The target is methylated-DNA--protein-cysteine methyltransferase from Oceanobacillus: MDRNVDVIYFSSLKSNGECMILAATEKGLCWAGGFNETEEDMKTWLLKQNPDQSFERNEEKLQFYKRAFENYFSGEKKMLDVPLDLKGTAFQLAVWEALQHIPYGETRTYSEIAEAIGNPKSIRAVGTAIGRNPVLIAVPCHRVIQKNGTLGGFRAGLTLKKSLLQLEGA

The starting antibody Fv, with heavy (HC) and light (LC) chains each numbered sequentially, is: VH: EVQLQQSGPELVKPGASVKISCKASGYTFTRHGMNWVKQSPEKSLEWIGEMFPILNVTTYNQNFKAKATLTVDQSSSTAYMQLKSLTSEDSAVYYCARKFNSELAGGLIVFDVWGTGTTVTVSS VL: DIQMTQSPASLSASVGATVTITCRTSENIKKNLAWYQQRQGKSPQLLVYAASNLLDGVPSRFSGSGSGTQYSLKINSLQSEDVARYYCQHAGLFTATFGGGTQLEIK

Computed backbone of the complex, before any changes:
Amino acid sequence: MDRNVDVIYFSSLKSNGECMILAATEKGLCWAGGFNETEEDMKTWLLKQNPDQSFERNEEKLQFYKRAFENYFSGEKKMLDVPLDLKGTAFQLAVWEALQHIPYGETRTYSEIAEAIGNPKSIRAVGTAIGRNPVLIAVPCHRVIQKNGTLGGFRAGLTLKKSLLQLEGA
Amino acid sequence: EVQLQQSGPELVKPGASVKISCKASGYTFTRHGMNWVKQSPEKSLEWIGEMFPILNVTTYNQNFKAKATLTVDQSSSTAYMQLKSLTSEDSAVYYCARKFNSELAGGLIVFDVWGTGTTVTVSS
Amino acid sequence: DIQMTQSPASLSASVGATVTITCRTSENIKKNLAWYQQRQGKSPQLLVYAASNLLDGVPSRFSGSGSGTQYSLKINSLQSEDVARYYCQHAGLFTATFGGGTQLEIK
Repeated sequence: MDRNVDVIYFSSLKSNGECMILAATEKGLCWAGGFNETEEDMKTWLLKQNPDQSFERNEEKLQFYKRAFENYFSGEKKMLDVPLDLKGTAFQLAVWEALQHIPYGETRTYSEIAEAIGNPKSIRAVGTAIGRNPVLIAVPCHRVIQKNGTLGGFRAGLTLKKSLLQLEGA
Repeated sequence: EVQLQQSGPELVKPGASVKISCKASGYTFTRHGMNWVKQSPEKSLEWIGEMFPILNVTTYNQNFKAKATLTVDQSSSTAYMQLKSLTSEDSAVYYCARKFNSELAGGLIVFDVWGTGTTVTVSS
Repeated sequence: DIQMTQSPASLSASVGATVTITCRTSENIKKNLAWYQQRQGKSPQLLVYAASNLLDGVPSRFSGSGSGTQYSLKINSLQSEDVARYYCQHAGLFTATFGGGTQLEIK
């Protein structure tokens, strides 16, 4: 093979009349979009990270992930425990790892995440890294809120962020 | 034009149930939480709960968990509130109210559009 | 639960006057406060959110202020259409609590 190309498999999950895109490599889930994000949004995002990226719609390869998300949305499972394939800077990976430690139904502030990664002065950079989270819900950026009790940002919109927190009983 | 049109007045007996409707138009129904507020004859306001159609999830005021059930029909963009085991203390005007989506409000429960109101009268 | 104490309960003033309605809270609510106007026989309408942000379309003679446990709604140059009942509301992420209301009348 003249070049090494990772194939990203993807499929659509329908939930409550809404649609979300899930994408995975052989190593794990690498994209989960909000209900306002399309297949083209996913491809545009991932092509910025790797311009040579190839994609294949594949229902069978995504079935495990779709079932995990369905069980989460139904409230039957409190844990969305799926393999992840995250790519980013060392700082981004540290932030996304800290997010994964936030328990279901709990929240943290942006400053608490900055402290957790050992860089308490980096609150704005933490917020930027949280906004660049490629795998919504499974990397639970929706569990981070502002000190004053407001939601802050969320790539998929604040209505979904708040409804995810309500689902979790936060 | 955003509008929340509520069902008409209800005269009911103690112990009965009532279901009132709130039909939304002029916006994407799943993009806002739908709230319900009670206004007593003494004009006090009480928040009852918030329903998010996007995930079909609800948060209730603790005082109304046993009294009210909030539901939606997404296909008709209609929210419903059922009140059960009615007593004279349930006589009130009930409003649906859309949660305001603003960056500065940041997900906080603020209501930018209110329904037309539904008067429920419980007579002994 | 946060307790909201709104004062005065009723208020009478002349057209052109400046009036102030106050809302005290049992704890620091971090400017998470809204104000509503309800005219006789009508539904409430949002005036102010986040303590001081005027909703688009609300006349500039209305203003909100405050922090911590004390908040105010001010109406400059009172007009006859401002006859209404006014409510403050603590806006929580998962709760909402209203003040008792203030009835405003014209002398």

All structures and binding outcomes described here come from computation, and none has been measured.

The first mutant carries HC L55I, in CDR-H2, and ranks worse than the starting design, which remains the incumbent. HC Leu55 lies in a largely hydrophobic patch of the target formed by Phe35, Phe73, Leu160, Ser163 and Leu164. Isoleucine keeps most of these neighbours but trades Leu160 for Leu167. Since the two side chains are the same size, the predicted loss probably reflects shape, with branching next to the backbone fitting this patch less well.

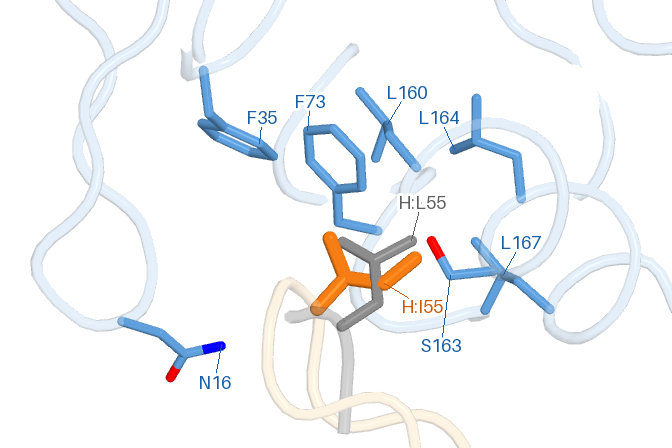
HC L55I is shown with the old side chain in gray, the new one in orange and target residues, including Phe35, Phe73, Leu160 and Leu167, in blue. Only one of the repeated predictions is pictured each time, with dashes for its possible hydrogen bonds; some don't hold up in repeat predictions, and the text doesn't count them.

HC F52L, in the same loop, gives a predicted gain and becomes the incumbent. The phenylalanine rests against the target helix at Thr159, Lys162, Ser163 and Gln166, whereas leucine reaches only Lys162 and Ser163. In exchange, HC Ile54 meets target Glu18 and Thr159, and the backbone of HC Thr58 forms a hydrogen bond to target Gln166. A smaller side chain may let the rest of the loop settle against the target.

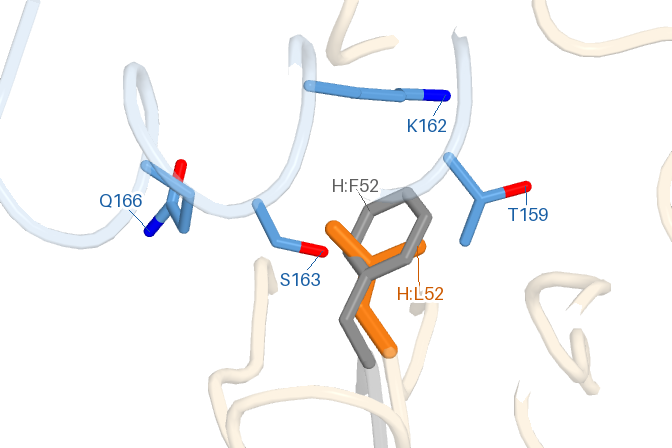
HC F52L is shown beside target Thr159, Lys162, Ser163 and Gln166.

The CDR-L3 mutant LC L93N/F94Y ranks far worse and is dropped. LC Asn93 preserves the leucine's contact with target Leu151 and its backbone hydrogen bond to target Lys162, and adds a bond to the backbone of target Gly149. LC Tyr94 stays against target Lys162 but leaves Gln166. Elsewhere, HC Gln74 gains a hydrogen bond to the backbone of target Asn16, while those from HC Gly106 to target Leu151 and from LC Asn32 to target Asn148 disappear. The new polar contacts apparently fail to make up for the disturbed ones, although this mutant cannot apportion the loss between its swaps.

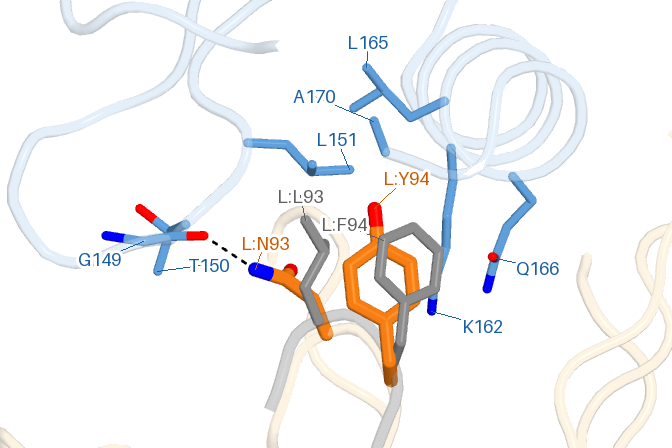
LC L93N/F94Y is shown with target residues including Gly149, Leu151, Lys162 and Gln166.

With HC I54Y, in CDR-H2, the predicted loss is large, and the incumbent stands. Isoleucine and tyrosine touch the same target residues, Glu18, Phe35, Thr159 and Leu160, so the contacts do not explain the result. One possibility is that the long, rigid ring is hard to accommodate where a compact aliphatic group fits.

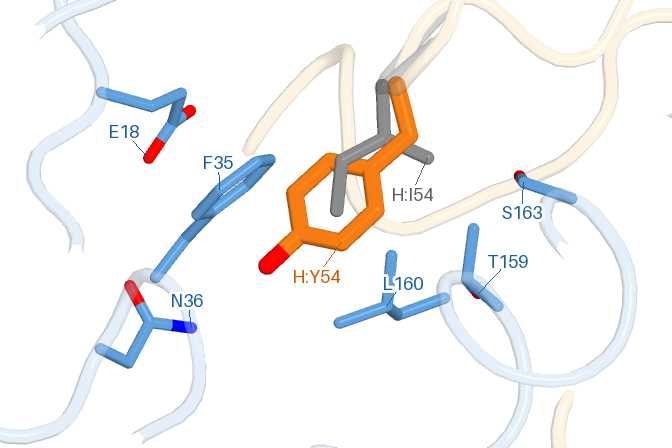
HC I54Y is shown among target residues including Glu18, Phe35, Thr159 and Leu160.

HC R31S/I109T, which alters CDR-H1 and CDR-H3, ranks better, and both swaps are carried forward. HC Ser31 gives up the arginine's salt bridge to target Glu18 but retains the backbone hydrogen bond to target Thr159. HC Thr109 forms a hydrogen bond to target Lys162, which the isoleucine only grazes. HC Lys99 also comes against that lysine, while HC Gly107 loses its bond to it and HC Ile54 parts from target Thr159. A hydroxyl is plausibly a better neighbour than a hydrocarbon for a charged amine, but neither swap is tested alone, so the gain belongs to the pair.

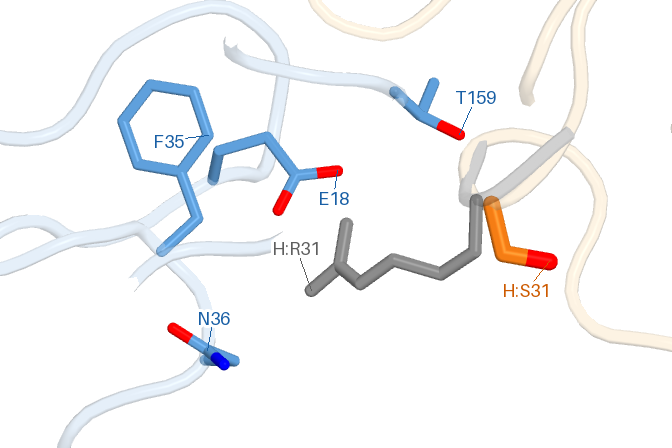
HC R31S is shown with target Glu18, Phe35, Asn36 and Thr159.

The CDR-H2 swap HC T58R leaves the ranking essentially unchanged and is not adopted. Either residue bonds to target Gln166 through its backbone, which probably explains why the side chain matters so little.

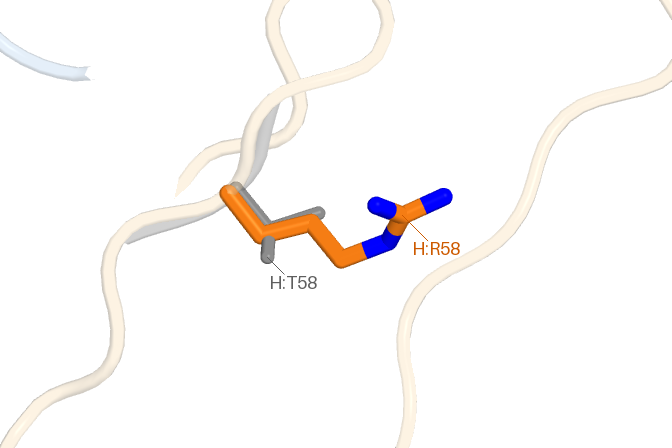
HC T58R is shown with no target residue near enough to be drawn.

HC E50Q/G107V, spanning CDR-H2 and CDR-H3, is expected to hurt greatly and is discarded. In the incumbent, HC Glu50 forms a salt bridge with target Lys162, and HC Gly107 lies at the edge of contact with target Leu151, Leu158 and Lys162. The mutant cannot be placed on the target with confidence, so its contacts are unknown. Glutamine removes the negative charge, and valine adds bulk and restricts the backbone; either or both could be responsible.

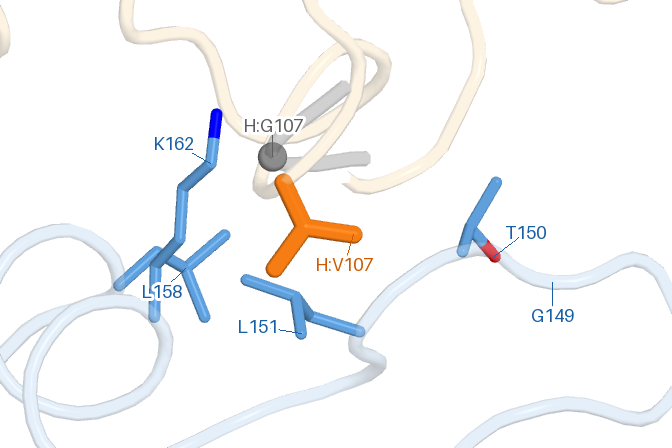
HC G107V is shown laid onto the earlier design's pose, near target residues including Leu151, Leu158 and Lys162.

LC F94Y, now made alone in CDR-L3, ranks worse, so the phenylalanine stays. Its ring lies against target Lys162, Leu165 and Gln166, whereas tyrosine touches Lys162 and Ala170. HC Ile54 regains target Thr159, but HC Lys99 goes from packing against target Lys162 to holding its positive charge close to that residue's own. The added hydroxyl seems to displace the ring from its seat on the helix. This swap may therefore account for part of the loss with LC L93N/F94Y, although the incumbent has since changed.

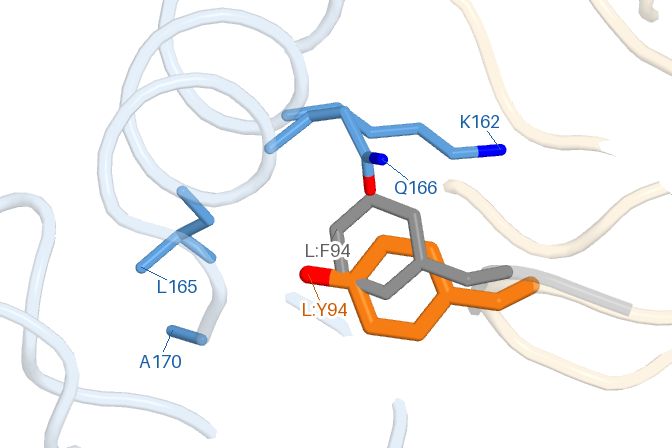
LC F94Y is shown against target Lys162, Leu165, Gln166 and Ala170.

The charge reversal HC E50K, in CDR-H2, brings a large predicted loss and is rejected. It removes the acidic partner of target Lys162, and no reliable arrangement of the complex emerges. In the incumbent's geometry, an attraction would presumably become a repulsion. Both mutants lacking HC Glu50 fare very poorly, which suggests that its salt bridge anchors the interface.

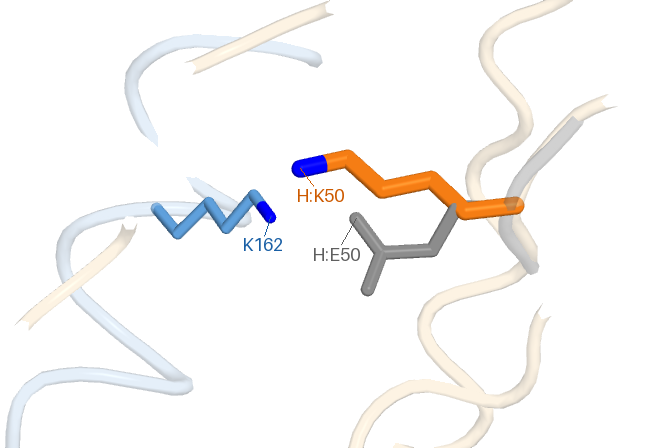
HC E50K is shown laid onto the earlier design's pose, beside target Lys162.

HC K99I, in CDR-H3, is expected to help and becomes the incumbent. HC Lys99 rests against target Lys162, while isoleucine scarcely reaches it. The backbone hydrogen bond from HC Gly107 to target Lys162 returns, and the bond from HC Asn101 to target Thr159 is lost. Because the new side chain contributes so little contact, the likely benefit is the removal of a positive charge next to the target's lysine.

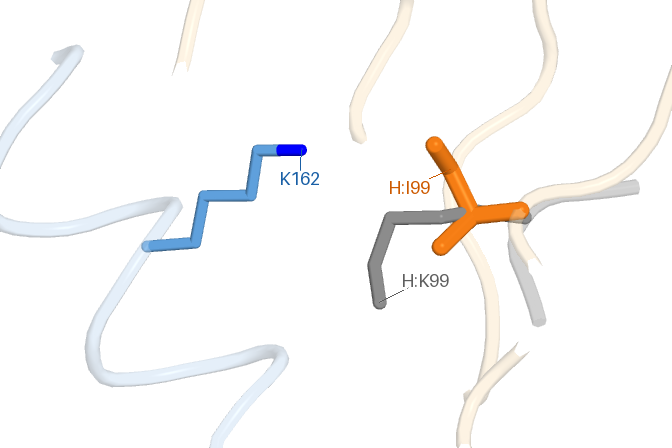
HC K99I is shown next to target Lys162.

Combining swaps in CDR-H1 and CDR-H2, HC S31H/L52T ranks about level with the incumbent and is not kept. HC His31 makes the same backbone bond to target Thr159 as serine. HC Thr52 keeps target Ser163, leaves Lys162 and forms a hydrogen bond to Gln166. Meanwhile HC Thr58 loses its own bond to that glutamine, and LC Phe94 picks up target Ala170. One hydrogen bond may simply replace another, though opposing effects of the two swaps cannot be excluded.

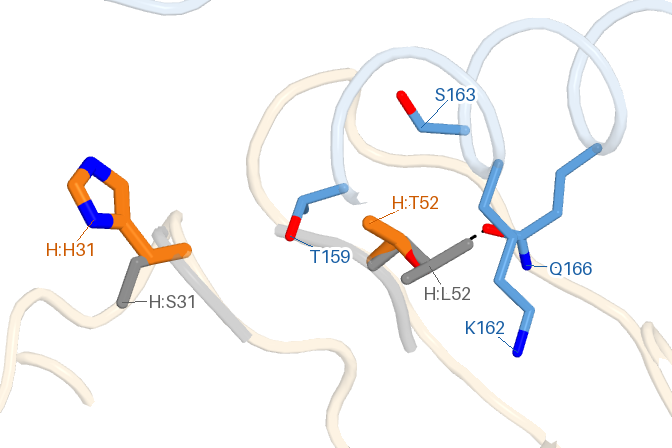
HC S31H/L52T is shown along target Thr159, Lys162, Ser163 and Gln166.

For HC L108Y, in CDR-H3, the prediction is a loss, and leucine is retained. HC Leu108 leans on target Thr150. Tyrosine covers target Gly149 as well and forms hydrogen bonds to the target backbone at Asn148, Gly149 and Thr150. However, LC Lys30 and LC Asn32 lose their bonds to the backbone of target Lys147 and Asn148, respectively. The tyrosine appears to compete with the light chain for this loop, so richer contacts at one position need not improve the whole.

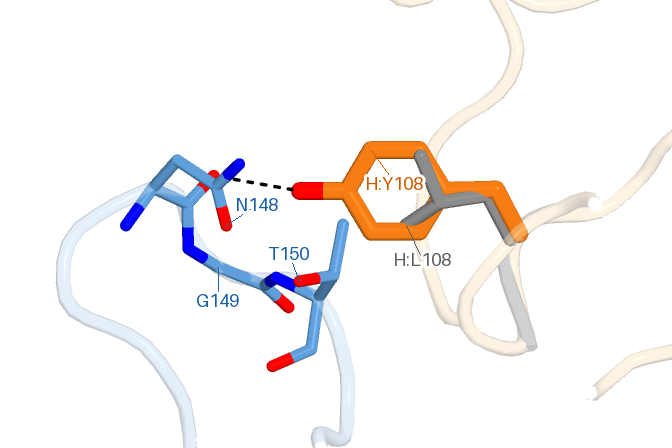
HC L108Y is shown with target Asn148, Gly149 and Thr150.

LC F94W, in CDR-L3, is predicted to make little difference, and the incumbent is unchanged. Like phenylalanine, tryptophan lies against target Lys162, Leu165 and Gln166. Tolerance of this larger ring suggests that tyrosine's difficulty here comes from its hydroxyl more than from its size.

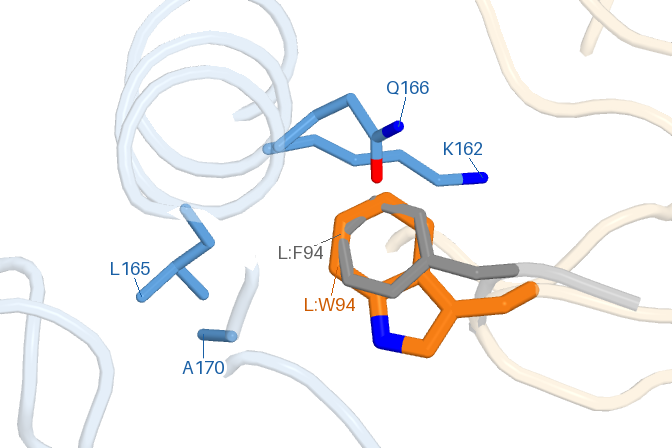
LC F94W is shown beside target Lys162, Leu165, Gln166 and Ala170.

The CDR-H3 swap HC I99H ranks about the same, so isoleucine stays. Histidine forms a hydrogen bond to target Lys162, which isoleucine only brushes, and HC Asn101 recovers its bond to target Thr159. These additions bring no evident advantage, perhaps because polar groups must shed water to make them. As histidine is usually uncharged, the result fits the idea that avoiding positive charge matters most at this position.

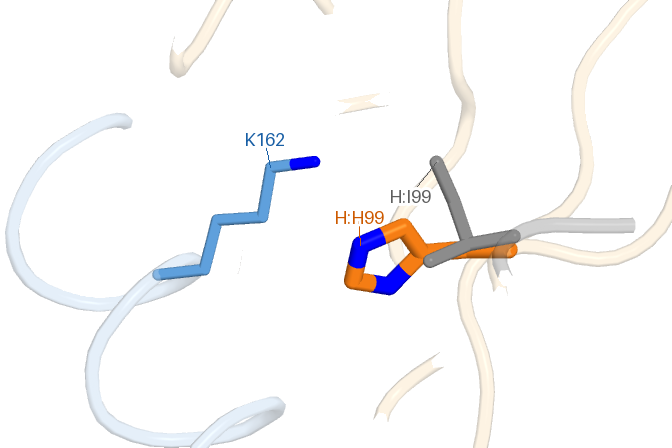
HC I99H is shown with target Lys162.

The best design overall carries HC R31S/F52L/K99I/I109T and an unchanged light chain. It ranks far better than the starting design, and its interface is predicted with confidence. Its sequence is: VH: EVQLQQSGPELVKPGASVKISCKASGYTFTSHGMNWVKQSPEKSLEWIGEMLPILNVTTYNQNFKAKATLTVDQSSSTAYMQLKSLTSEDSAVYYCARIFNSELAGGLTVFDVWGTGTTVTVSS VL: DIQMTQSPASLSASVGATVTITCRTSENIKKNLAWYQQRQGKSPQLLVYAASNLLDGVPSRFSGSGSGTQYSLKINSLQSEDVARYYCQHAGLFTATFGGGTQLEIK

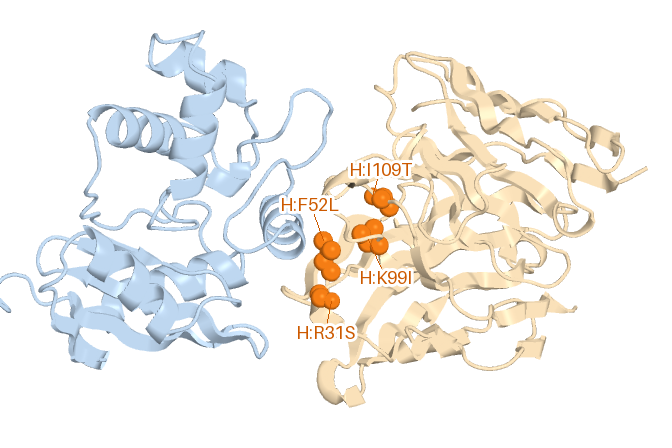
The whole final complex is shown with the target in pale blue, the binder in pale orange and the side chains that differ from the start as orange spheres.

Taken together, the predictions favor a binder organised around target Lys162. They call for an acidic partner, HC Glu50, and an uncharged residue such as isoleucine or histidine at HC position 99, with lysine avoided at both. HC Ser31 and HC Thr109 are favored as a pair, even at the cost of the salt bridge to target Glu18.

Along the target helix and the adjoining Phe35 and Phe73, the predictions favor aliphatic side chains of moderate size in CDR-H2: HC Leu52 over phenylalanine, HC Ile54 over tyrosine and HC Leu55 over isoleucine. At LC position 94, facing target Leu165 and Gln166, they prefer phenylalanine or tryptophan to tyrosine. HC position 58, which engages through its backbone, tolerates a very different side chain. The target loop from Lys147 to Leu151 is held by HC Gly106, HC Leu108, LC Lys30, LC Asn32 and LC Leu93, and swaps that add hydrogen bonds there while displacing the existing ones are expected to hurt.